Designing an antibody Fv against a Kribbella cupredoxin-like protein

The target is an EfeO-type cupredoxin-like domain-containing protein from Kribbella, possibly just one domain of it. Its site is a face of strands and adjoining loops, where charged and hydrophobic side chains mingle.

Target sequence: MATGVVVVGSTPASAHKAGHVSVKSSLKVRPPLLKRPRVRCHESGAIVVITLRNRSRTALHFEVRLSAGEYQEALPVMLLPRGTDSVEFHGVPDGSYLTEVLNDVGEYVADRRFRVSCNAAPAPADHRRTES

Starting Fv: VH: EVQLQESGPSLVKPSQTLSLTCSVTGDSITRYNWSWIRKFPGNKLEYMGYINPYGDTYYHPSLKSRISITRDTSKNQHYLQLSSVTTEDTATYYCANYGYGYWGEGTLVTVSA VL: DIVLTQSPATLSVTPGDSVSLSCRASQSVKQMLHWYQQKSHESPRLLIKYASILVSGIPSRFSGSGSGTDFTLSINSVETEDFGMYFCQQSLRFPYTFGGGTKLEIK

This is the structural model for those sequences.
């Protein structure tokens, strides 16, 4: 039995043609400024403060991730237009860290490497948002 | 306009290695974290692992001895390898950027003797 | 691992009904809880991120609330296109985990 395909005329294939846009609406949002992480040592693990500045004129949401080896924690942050704010990771064990900043479509928009060298016992990070 | 397409075999024999490719168009794979997620029969989802822009990988502990996620930035592709498969690895496999906006269509992989 | 428990497993409704789906975490995930919809033969579609933030392009009849361990997805006046599976997912601590899903089906 042959497989029949009935093509109803006037239904175009979903191959997306380059659209007509007389005004380019795909403005790239400036990436945030990721400041140098600040580390404070405490007996239950380090406190790591990650500060971002939104260089855009719109409020933006970001996810800040902190990872070393298999350790990973993440915190969201919303930044007002041109605003600065921080997130705090608590109980951070010693290690060589990558800070990653993702925007609200998962694009990787900033990063920094840093070290925690406090000799603090490892503990799950305990989050606290700071405002500046 | 990032688009993802999984490719690889749909049937794998027990004890073999499952190998899948995620081909990415519309942007460089070095701009995102890239994940593999699978959906078992019965609608159970498992986050298998991901690879970040530096090539660091993070794997589900239950898979750590059998899984490898790698990439080739010149081909704009990332890969899943899962060794020593059993019938319990039968699932639909998805590549995605970490949870936010770009998912592949998924590919069913059946592990059958 | 952080276990996410969704209830009910199945919810049978008539279009026009308003519904709430529950996701409970075994330990606090703060606001790092996301909701997905998956219809038959489709990829998951992100609806709500960070517990309460509606994704661009998602209808406003969807909303999310909660923090810590108890989370709710609400659909105000269910439409026929809303039937399918709904999953919660946490991203606070690796391995990231999904709930078992709630099937929203027509009564």
């Amino acid at each position: 039995m042959a497989t029949g395909v009935v093509v109803v005329g006037s239904t175009p294939a979903s191959a997306h043609k380059a659209g007509h846009v007389s005004v380019k609406s795909s403005l790239k949002v400036r990436p945030p400024l990721l400041k140098r992480p600040r580390v404070r040592c405490h007996e239950s693990g380090a406190i790591v403060v990650i500060t971002l500045r939104n260089r855009s004129r719109t409020a933006l949401h970001f996810e800040v991730r902190l990872s070393a080896g298999e350790y990973q924690e993440a915190l969201p942050v919303m930044l007002l237009p041109r605003g600065t704010d921080s997130v705090e990771f608590h109980g951070v064990p010693d290690g060589s860290y990558l800070t990653e900043v993702l925007n609200d479509v998962g694009e990787y928009v900033a990063d920094r490497r840093f070290r925690v060298s406090c000799n603090a016992a490892p503990a799950p990070a305990d989050h606290r948002r700071t405002e500046s | 306009e990032v688009q993802l397409q999984e490719s690889g075999p749909s049937l794998v024999k027990p004890s073999q290695t499952l190998s899948l490719t995620c081909s990415v168009t519309g942007d460089s794979i070095t701009r995102y974290n890239w994940s593999w997620i699978r959906k078992f029969p019965g609608n159970k989802l498992e986050y298998m692992g991901y690879i970040n822009p530096y090539g660091d990988t993070y794997y589900h502990p239950s898979l750590k001895s059998r899984i490898s996620i790698t990439r080739d930035t010149s081909k704009n592709q990332h890969y899943l390898q899962l060794s020593s498969v059993t019938t319990e690895d039968t699932a639909t496999y998805y590549c995605a950027n970490y949870g936010y906006g770009y998912w592949g269509e998924g590919t069913l992989v059946t592990v059958s003797a | 691992d952080i276990v996410l428990t969704q209830s009910p497993a199945t919810l049978s409704v008539t279009p026009g009904d308003s519904v709430s789906l529950s996701c409970r975490a075994s330990q606090s995930v703060k606001q790092m809880l996301h909701w997905y919809q998956q219809k038959s033969h489709e990829s998951p579609r992100l609806l709500i991120k960070y517990a309460s933030i509606l994704v661009s392009g998602i209808p406003s009849r969807f909303s999310g609330s909660g923090s810590g361990t108890d989370f709710t997805l609400s659909i105000n006046s269910v439409e026929t296109e809303d039937f399918g599976m709904y999953f919660c997912q946490q991203s606070l601590r690796f391995p990231y985990t999904f709930g078992g899903g709630t099937k929203l089906e027509i009564k």

Binder residues carry H: or L: for the heavy or light chain, target residues have no prefix, and numbering is sequential along each chain. All structures and binding changes here come from a model's assessment of each predicted interface, not from measurement.

1. Problem: L:Y50 hydrogen-bonds to E63 and rests against P76, while L:Y96 hydrogen-bonds to R65 and Q72. Which way does predicted affinity move with L:Y50G/L:Y96G? Solution: Sharply downward, and the starting design remains the current lead. The model cannot place this mutant reliably. Removing both rings probably hollows out the interface, though their separate costs are unknown.

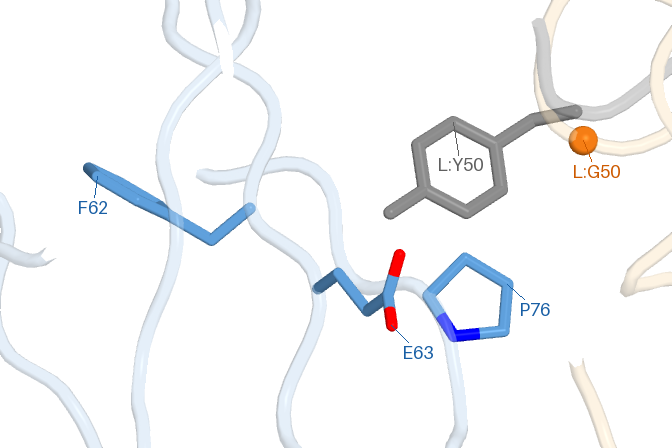
L:Y50G, with the old side chain gray, the new residue orange, and target F62, E63 and P76 blue. Only one of the repeated predictions is pictured each time, with dashes for its possible hydrogen bonds; the text goes by what most predictions agree on, which may be fewer bonds.

2. Problem: H:Y98, in CDR-H3, hydrogen-bonds to R65 and leans on it and L102. Does H:Y98H enhance predicted binding? Solution: No, it is essentially unaltered, and the edit is dropped. In a shifted pose, histidine keeps the R65 contacts but leaves L102, suggesting that this hydrophobic contact is dispensable.

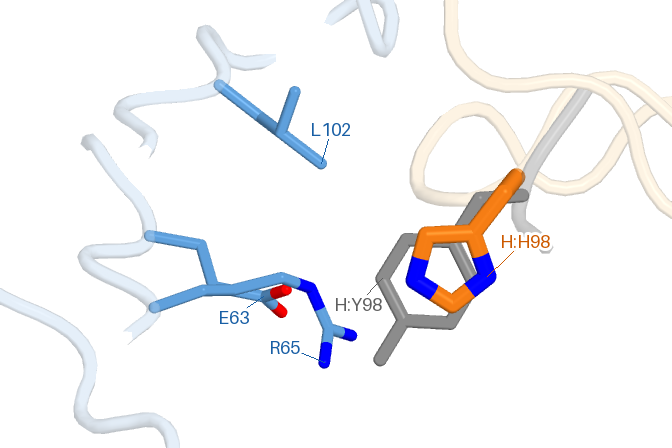
H:Y98H near target E63, R65 and L102, with the old binder overlaid on the new pose.

3. Problem: If the binder carried H:Y98F, removing the hydroxyl from that same partner of R65 and L102, would modelled binding get stronger? Solution: No, it would stay about the same, so tyrosine remains. The pose shifts, phenylalanine only grazes E63 and R65, and H:Y100 loses its hydrogen bond to E63. The hydroxyl appears inessential.

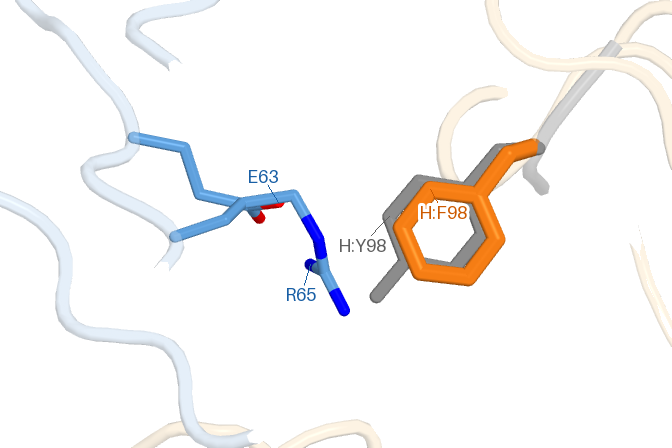
H:Y98F near target E63 and R65, with the old binder overlaid on the new pose.

4. Problem: H:D56, in CDR-H2, forms a salt bridge with R113, and L:F94, in CDR-L3, brushes Q72. Is H:D56E/L:F94L a predicted gain or loss for binding? Solution: Seemingly a gain, and this mutant becomes the current lead. As the pose adjusts, glutamate keeps the bridge and leucine settles against Q72. Longer reach or a less bulky fit may help, but neither edit can be credited alone.

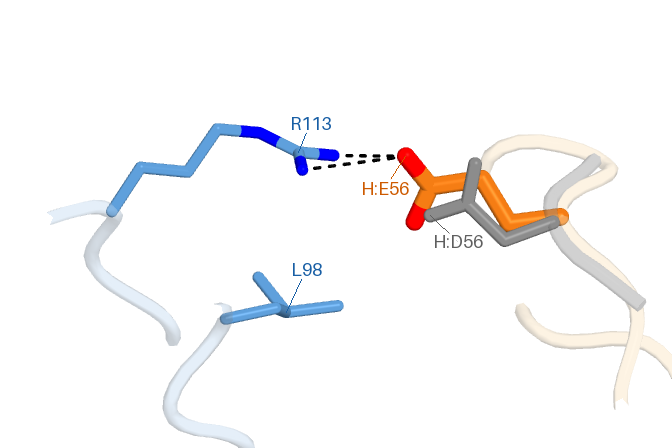
H:D56E near target L98 and R113, with the old binder overlaid on the new pose.

5. Problem: H:Y98 now hydrogen-bonds to E63 and R65, L:S91 makes a backbone hydrogen bond with R65, L:L94 meets Q72, and L:L54 has no steady partner. Is H:Y98W/L:L54E/L:S91G/L:L94F expected to improve binding, or to be a liability? Solution: Neither, and the current lead stands. In a shifted pose, tryptophan lies against R65 and L102 without hydrogen bonds, L:G91 and L:F94 skim A74 and Q72 respectively, and L:E54 stays unengaged. H:E1 gains contact with K24, so gains and losses may cancel.

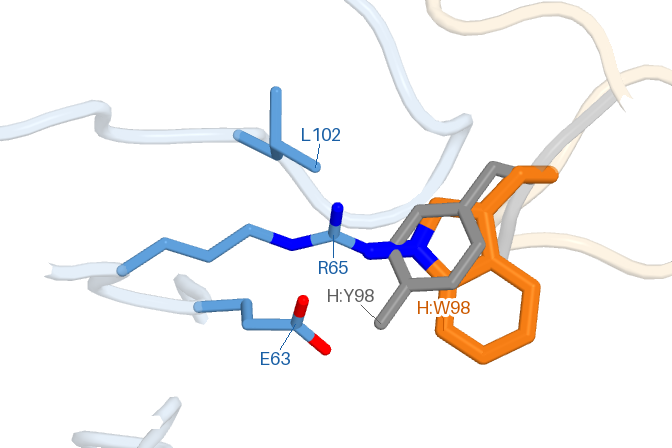
H:Y98W near target E63, R65 and L102, with the old binder overlaid on the new pose.

6. Problem: H:Y54, in CDR-H2, lies against Y108 and hydrogen-bonds to D111. Is it true that H:Y54R would leave predicted binding unaffected? Solution: No, it would rise, and the edit joins the current lead. The pose moves, and arginine rests on L98 and forms a salt bridge with D111. That pairing plausibly outweighs repulsion from nearby R113.

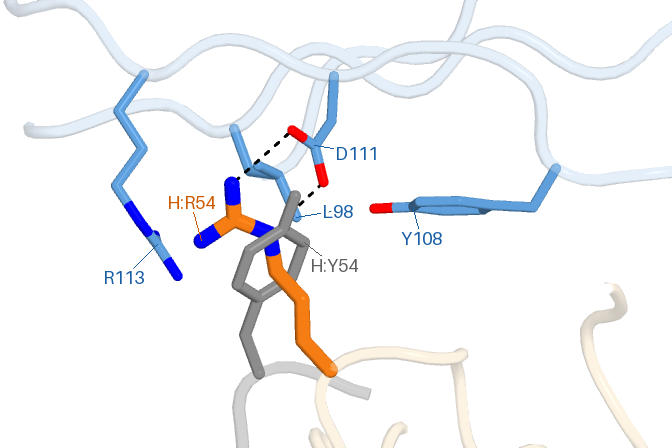
H:Y54R among target L98, Y108, D111 and R113.

7. Problem: H:Y50, in CDR-H2, hydrogen-bonds to Q72, while L:S56, in CDR-L2, has no lasting contact. Where does computed affinity go with H:Y50F/L:S56T? Solution: Far downward, and neither edit is kept. The binder shifts, phenylalanine has no steady partner, and threonine just reaches S14. H:Y58 leaves S67 and L:Y96 loses its packing against R65, although H:R54 gains a bridge to E100. The missing hydroxyl is a plausible cause, but it is not tested alone.

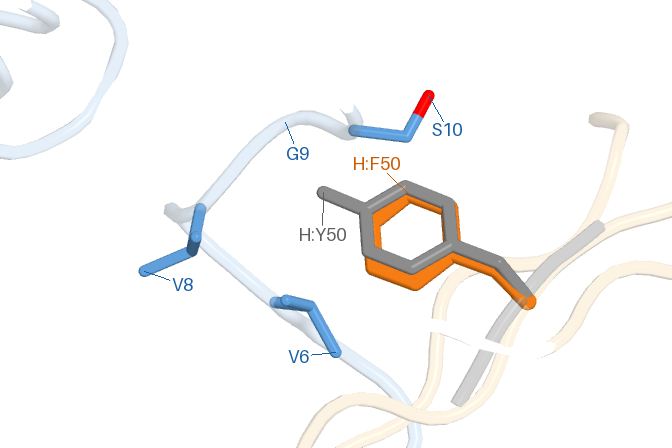
H:Y50F with target V6, V8, G9 and S10, the old binder overlaid on the new pose.

8. Problem: H:N33, in CDR-H1, only grazes E100, L102 and Y108, and H:G101, in CDR-H3, holds no contact. Does H:N33I/H:G101V enhance modelled binding? Solution: Yes, and both edits enter the current lead. Isoleucine nestles against R65, L102 and Y108, and valine meets V105. In the adjusted pose, H:N97 bonds to the V105 backbone and H:Y50 switches its hydrogen bond from Q72 to R65, while H:Y98 loses its R65 bond and H:Y58 leaves S67. Added hydrophobic burial probably explains the pair's gain.

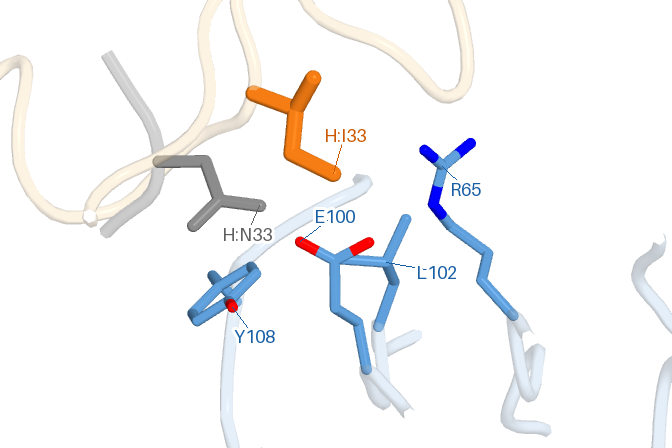
H:N33I among target R65, E100, L102 and Y108.

9. Problem: In CDR-L3, L:L92 skims Q72, E73 and A74, and L:R93 lies against E73 in a salt bridge. With L:L92N/L:R93K, would predicted binding get stronger? Solution: No, it would stay about level, and the current lead is unchanged. Asparagine makes only glancing contact, lysine keeps the bridge, L:K30 adds another to E73, and H:Y98 regains its R65 bond. Either positive side chain seems to serve at L:93.

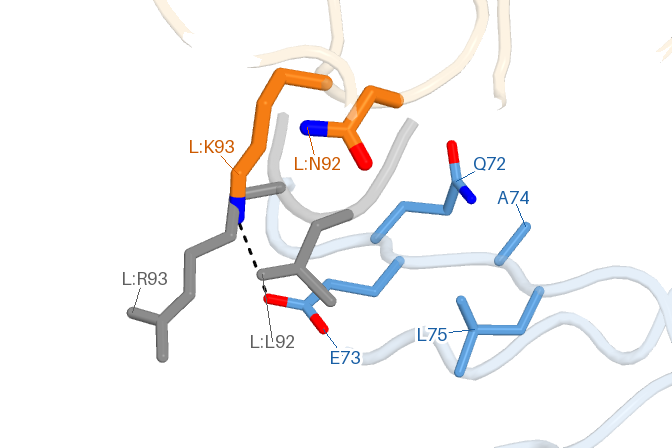
L:L92N/L:R93K beside target Q72, E73, A74 and L75.

10. Problem: H:Y102, in CDR-H3, brushes V105, and L:Y96, in CDR-L3, hydrogen-bonds to R65 and Q72. Does H:Y102I/L:Y96D improve predicted binding, or is it a liability? Solution: It is a liability, and is discarded. Isoleucine has no steady partner and aspartate scarcely reaches Q72. The shifted pose adds light-chain contacts at Q72 and E73 but sheds heavy-chain contacts with R65, E70 and V105. Both mutants lacking L:Y96 fare worse, which implicates that tyrosine without isolating it.

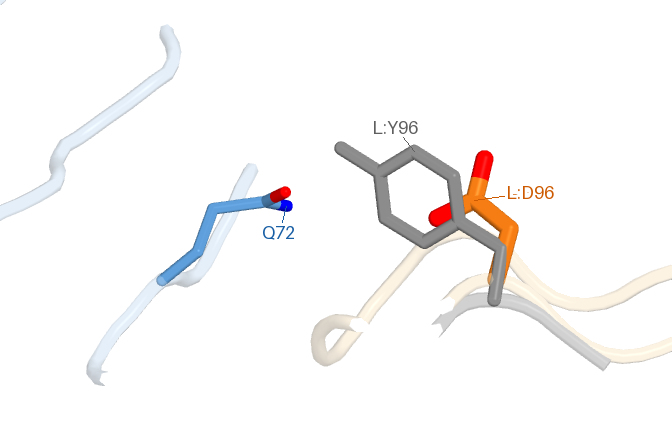
L:Y96D near target Q72, with the old binder overlaid on the new pose.

11. Problem: L:L92 still lies loosely beside Q72, E73 and A74. Is it true that L:L92N alone would leave computed binding unaffected? Solution: Yes, essentially, so leucine stays. Asparagine grazes Q72 and E73, and L:K30 again bridges to E73. One marginal contact apparently replaces another.

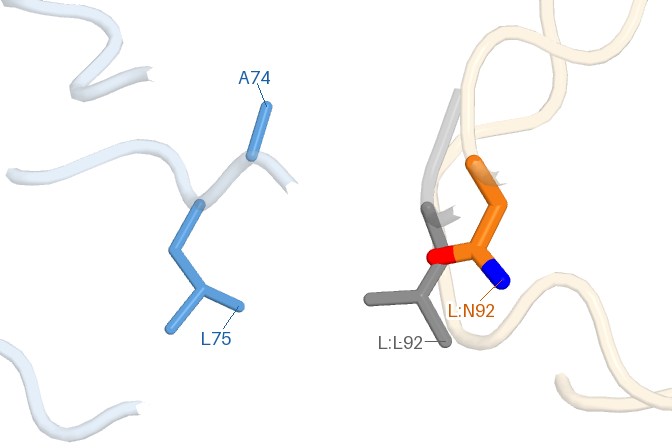
L:L92N beside target A74 and L75.

12. Problem: H:R54 touches L98 and pairs with D111, while L:L94 rests on Q72. Which way does predicted affinity move with H:R54Y/L:L94R? Solution: It stays about put, as does the current lead. In a shifted pose, tyrosine recovers its Y108 contact and D111 hydrogen bond, and L:R94 bonds to the backbone of G69 and Y71. L:K30 bridges to E73, but H:K64 loses E70 and H:I33 loses R65. Since arginine earlier outperforms tyrosine at H:54, the new bonds may offset the reversal.

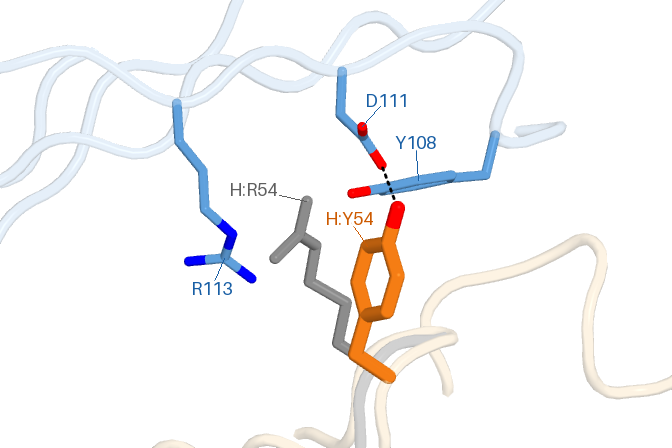
H:R54Y near target Y108, D111 and R113, with the old binder overlaid on the new pose.

13. Problem: H:R54 bridges to D111, and L:L92 hardly engages the strand around E73. Is H:R54K/L:L92Y predicted to enhance binding? Solution: No, binding is about unaltered, and neither edit is kept. As the pose shifts, lysine retains the bridge but leaves L98. Tyrosine lies against E73 and pairs backbone to backbone with A74, while L:K30 meets L75. Conserved charge may explain the tolerance, but the contacts do not explain why the added bond brings no gain.

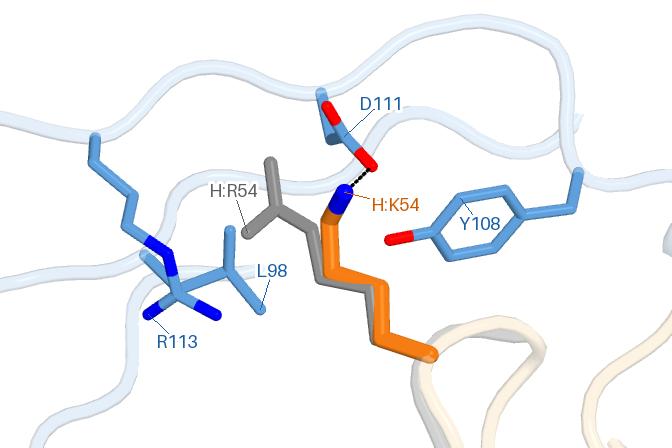
H:R54K among target L98, Y108, D111 and R113.

14. Problem: H:R31, in CDR-H1, bridges to E107 and shares a backbone hydrogen bond with Y108. L:S91 and L:L92 lightly touch the region around Q72 and A74, and L:L94 rests on Q72. If the binder carried H:R31K/L:S91T/L:L92Y/L:L94A, would modelled binding get stronger? Solution: Yes, and this mutant becomes the current lead. Lysine preserves arginine's contacts, and threonine grazes A74. L:Y92 meets L75 and pairs backbones with A74, as L:A94 does with Q72. H:Y50 and H:Y58 close on Q72, although L:Y96 loses its bond there and L:Q31 leaves P76. The small alanine may let CDR-L3 lie closer along the strand.

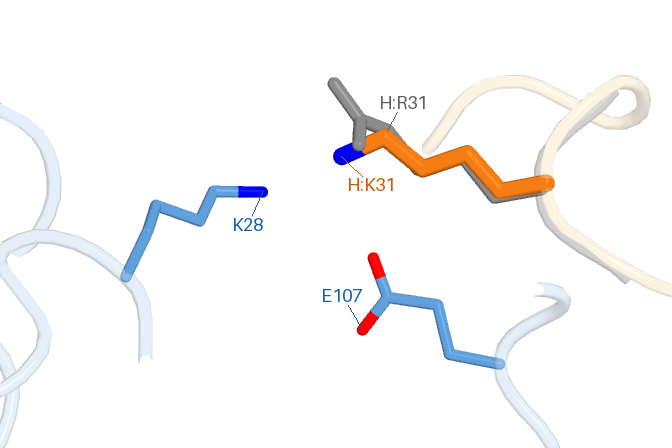
H:R31K near target K28 and E107.

15. Problem: H:K31 holds the E107 bridge and the Y108 backbone bond. Would you call H:K31R a gain or a loss for predicted binding? Solution: Seemingly a wash, so lysine stays. Arginine makes the same contacts, which suggests that the preceding gain comes from the light-chain edits as a group.

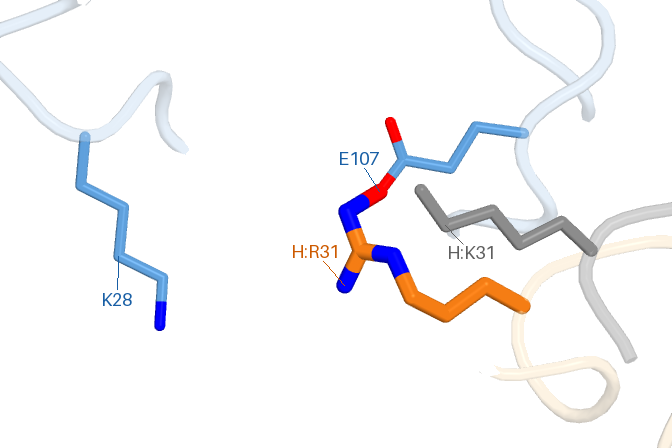
H:K31R near target K28 and E107.

The best design overall is mutant 14, with a confidently modelled interface and far better predicted binding than the start. It carries H:R31K/H:N33I/H:Y54R/H:D56E/H:G101V/L:S91T/L:L92Y/L:F94A.

Final Fv: VH: EVQLQESGPSLVKPSQTLSLTCSVTGDSITKYIWSWIRKFPGNKLEYMGYINPRGETYYHPSLKSRISITRDTSKNQHYLQLSSVTTEDTATYYCANYGYVYWGEGTLVTVSA VL: DIVLTQSPATLSVTPGDSVSLSCRASQSVKQMLHWYQQKSHESPRLLIKYASILVSGIPSRFSGSGSGTDFTLSINSVETEDFGMYFCQQTYRAPYTFGGGTKLEIK

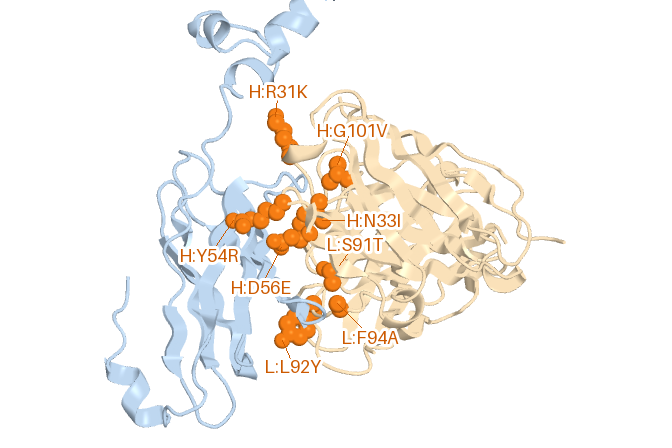
The final complex, with the target pale blue, the binder pale orange, and side chains that differ from the start as orange spheres.

What, then, does this target want? The predictions favor branched hydrophobic residues at H:33 and H:101, tested together, to cover L102, Y108 and V105. Around them they favor complementary charges: positive at H:31 for E107, at H:54 for D111 and at L:93 for E73, and negative at H:56 for R113. They also favor a CDR-L3 whose backbone pairs with Q72 and A74, as it does with threonine, tyrosine and alanine at L:91, L:92 and L:94.

H:98 tolerates several aromatic rings, and swapping lysine for arginine or the reverse appears to offer little. The edits to avoid are those that replace the tyrosines at H:50, L:50 and L:96, which hydrogen-bond to the polar cluster of E63, R65 and Q72. None is tested alone, but every mutant lacking one is predicted to bind worse.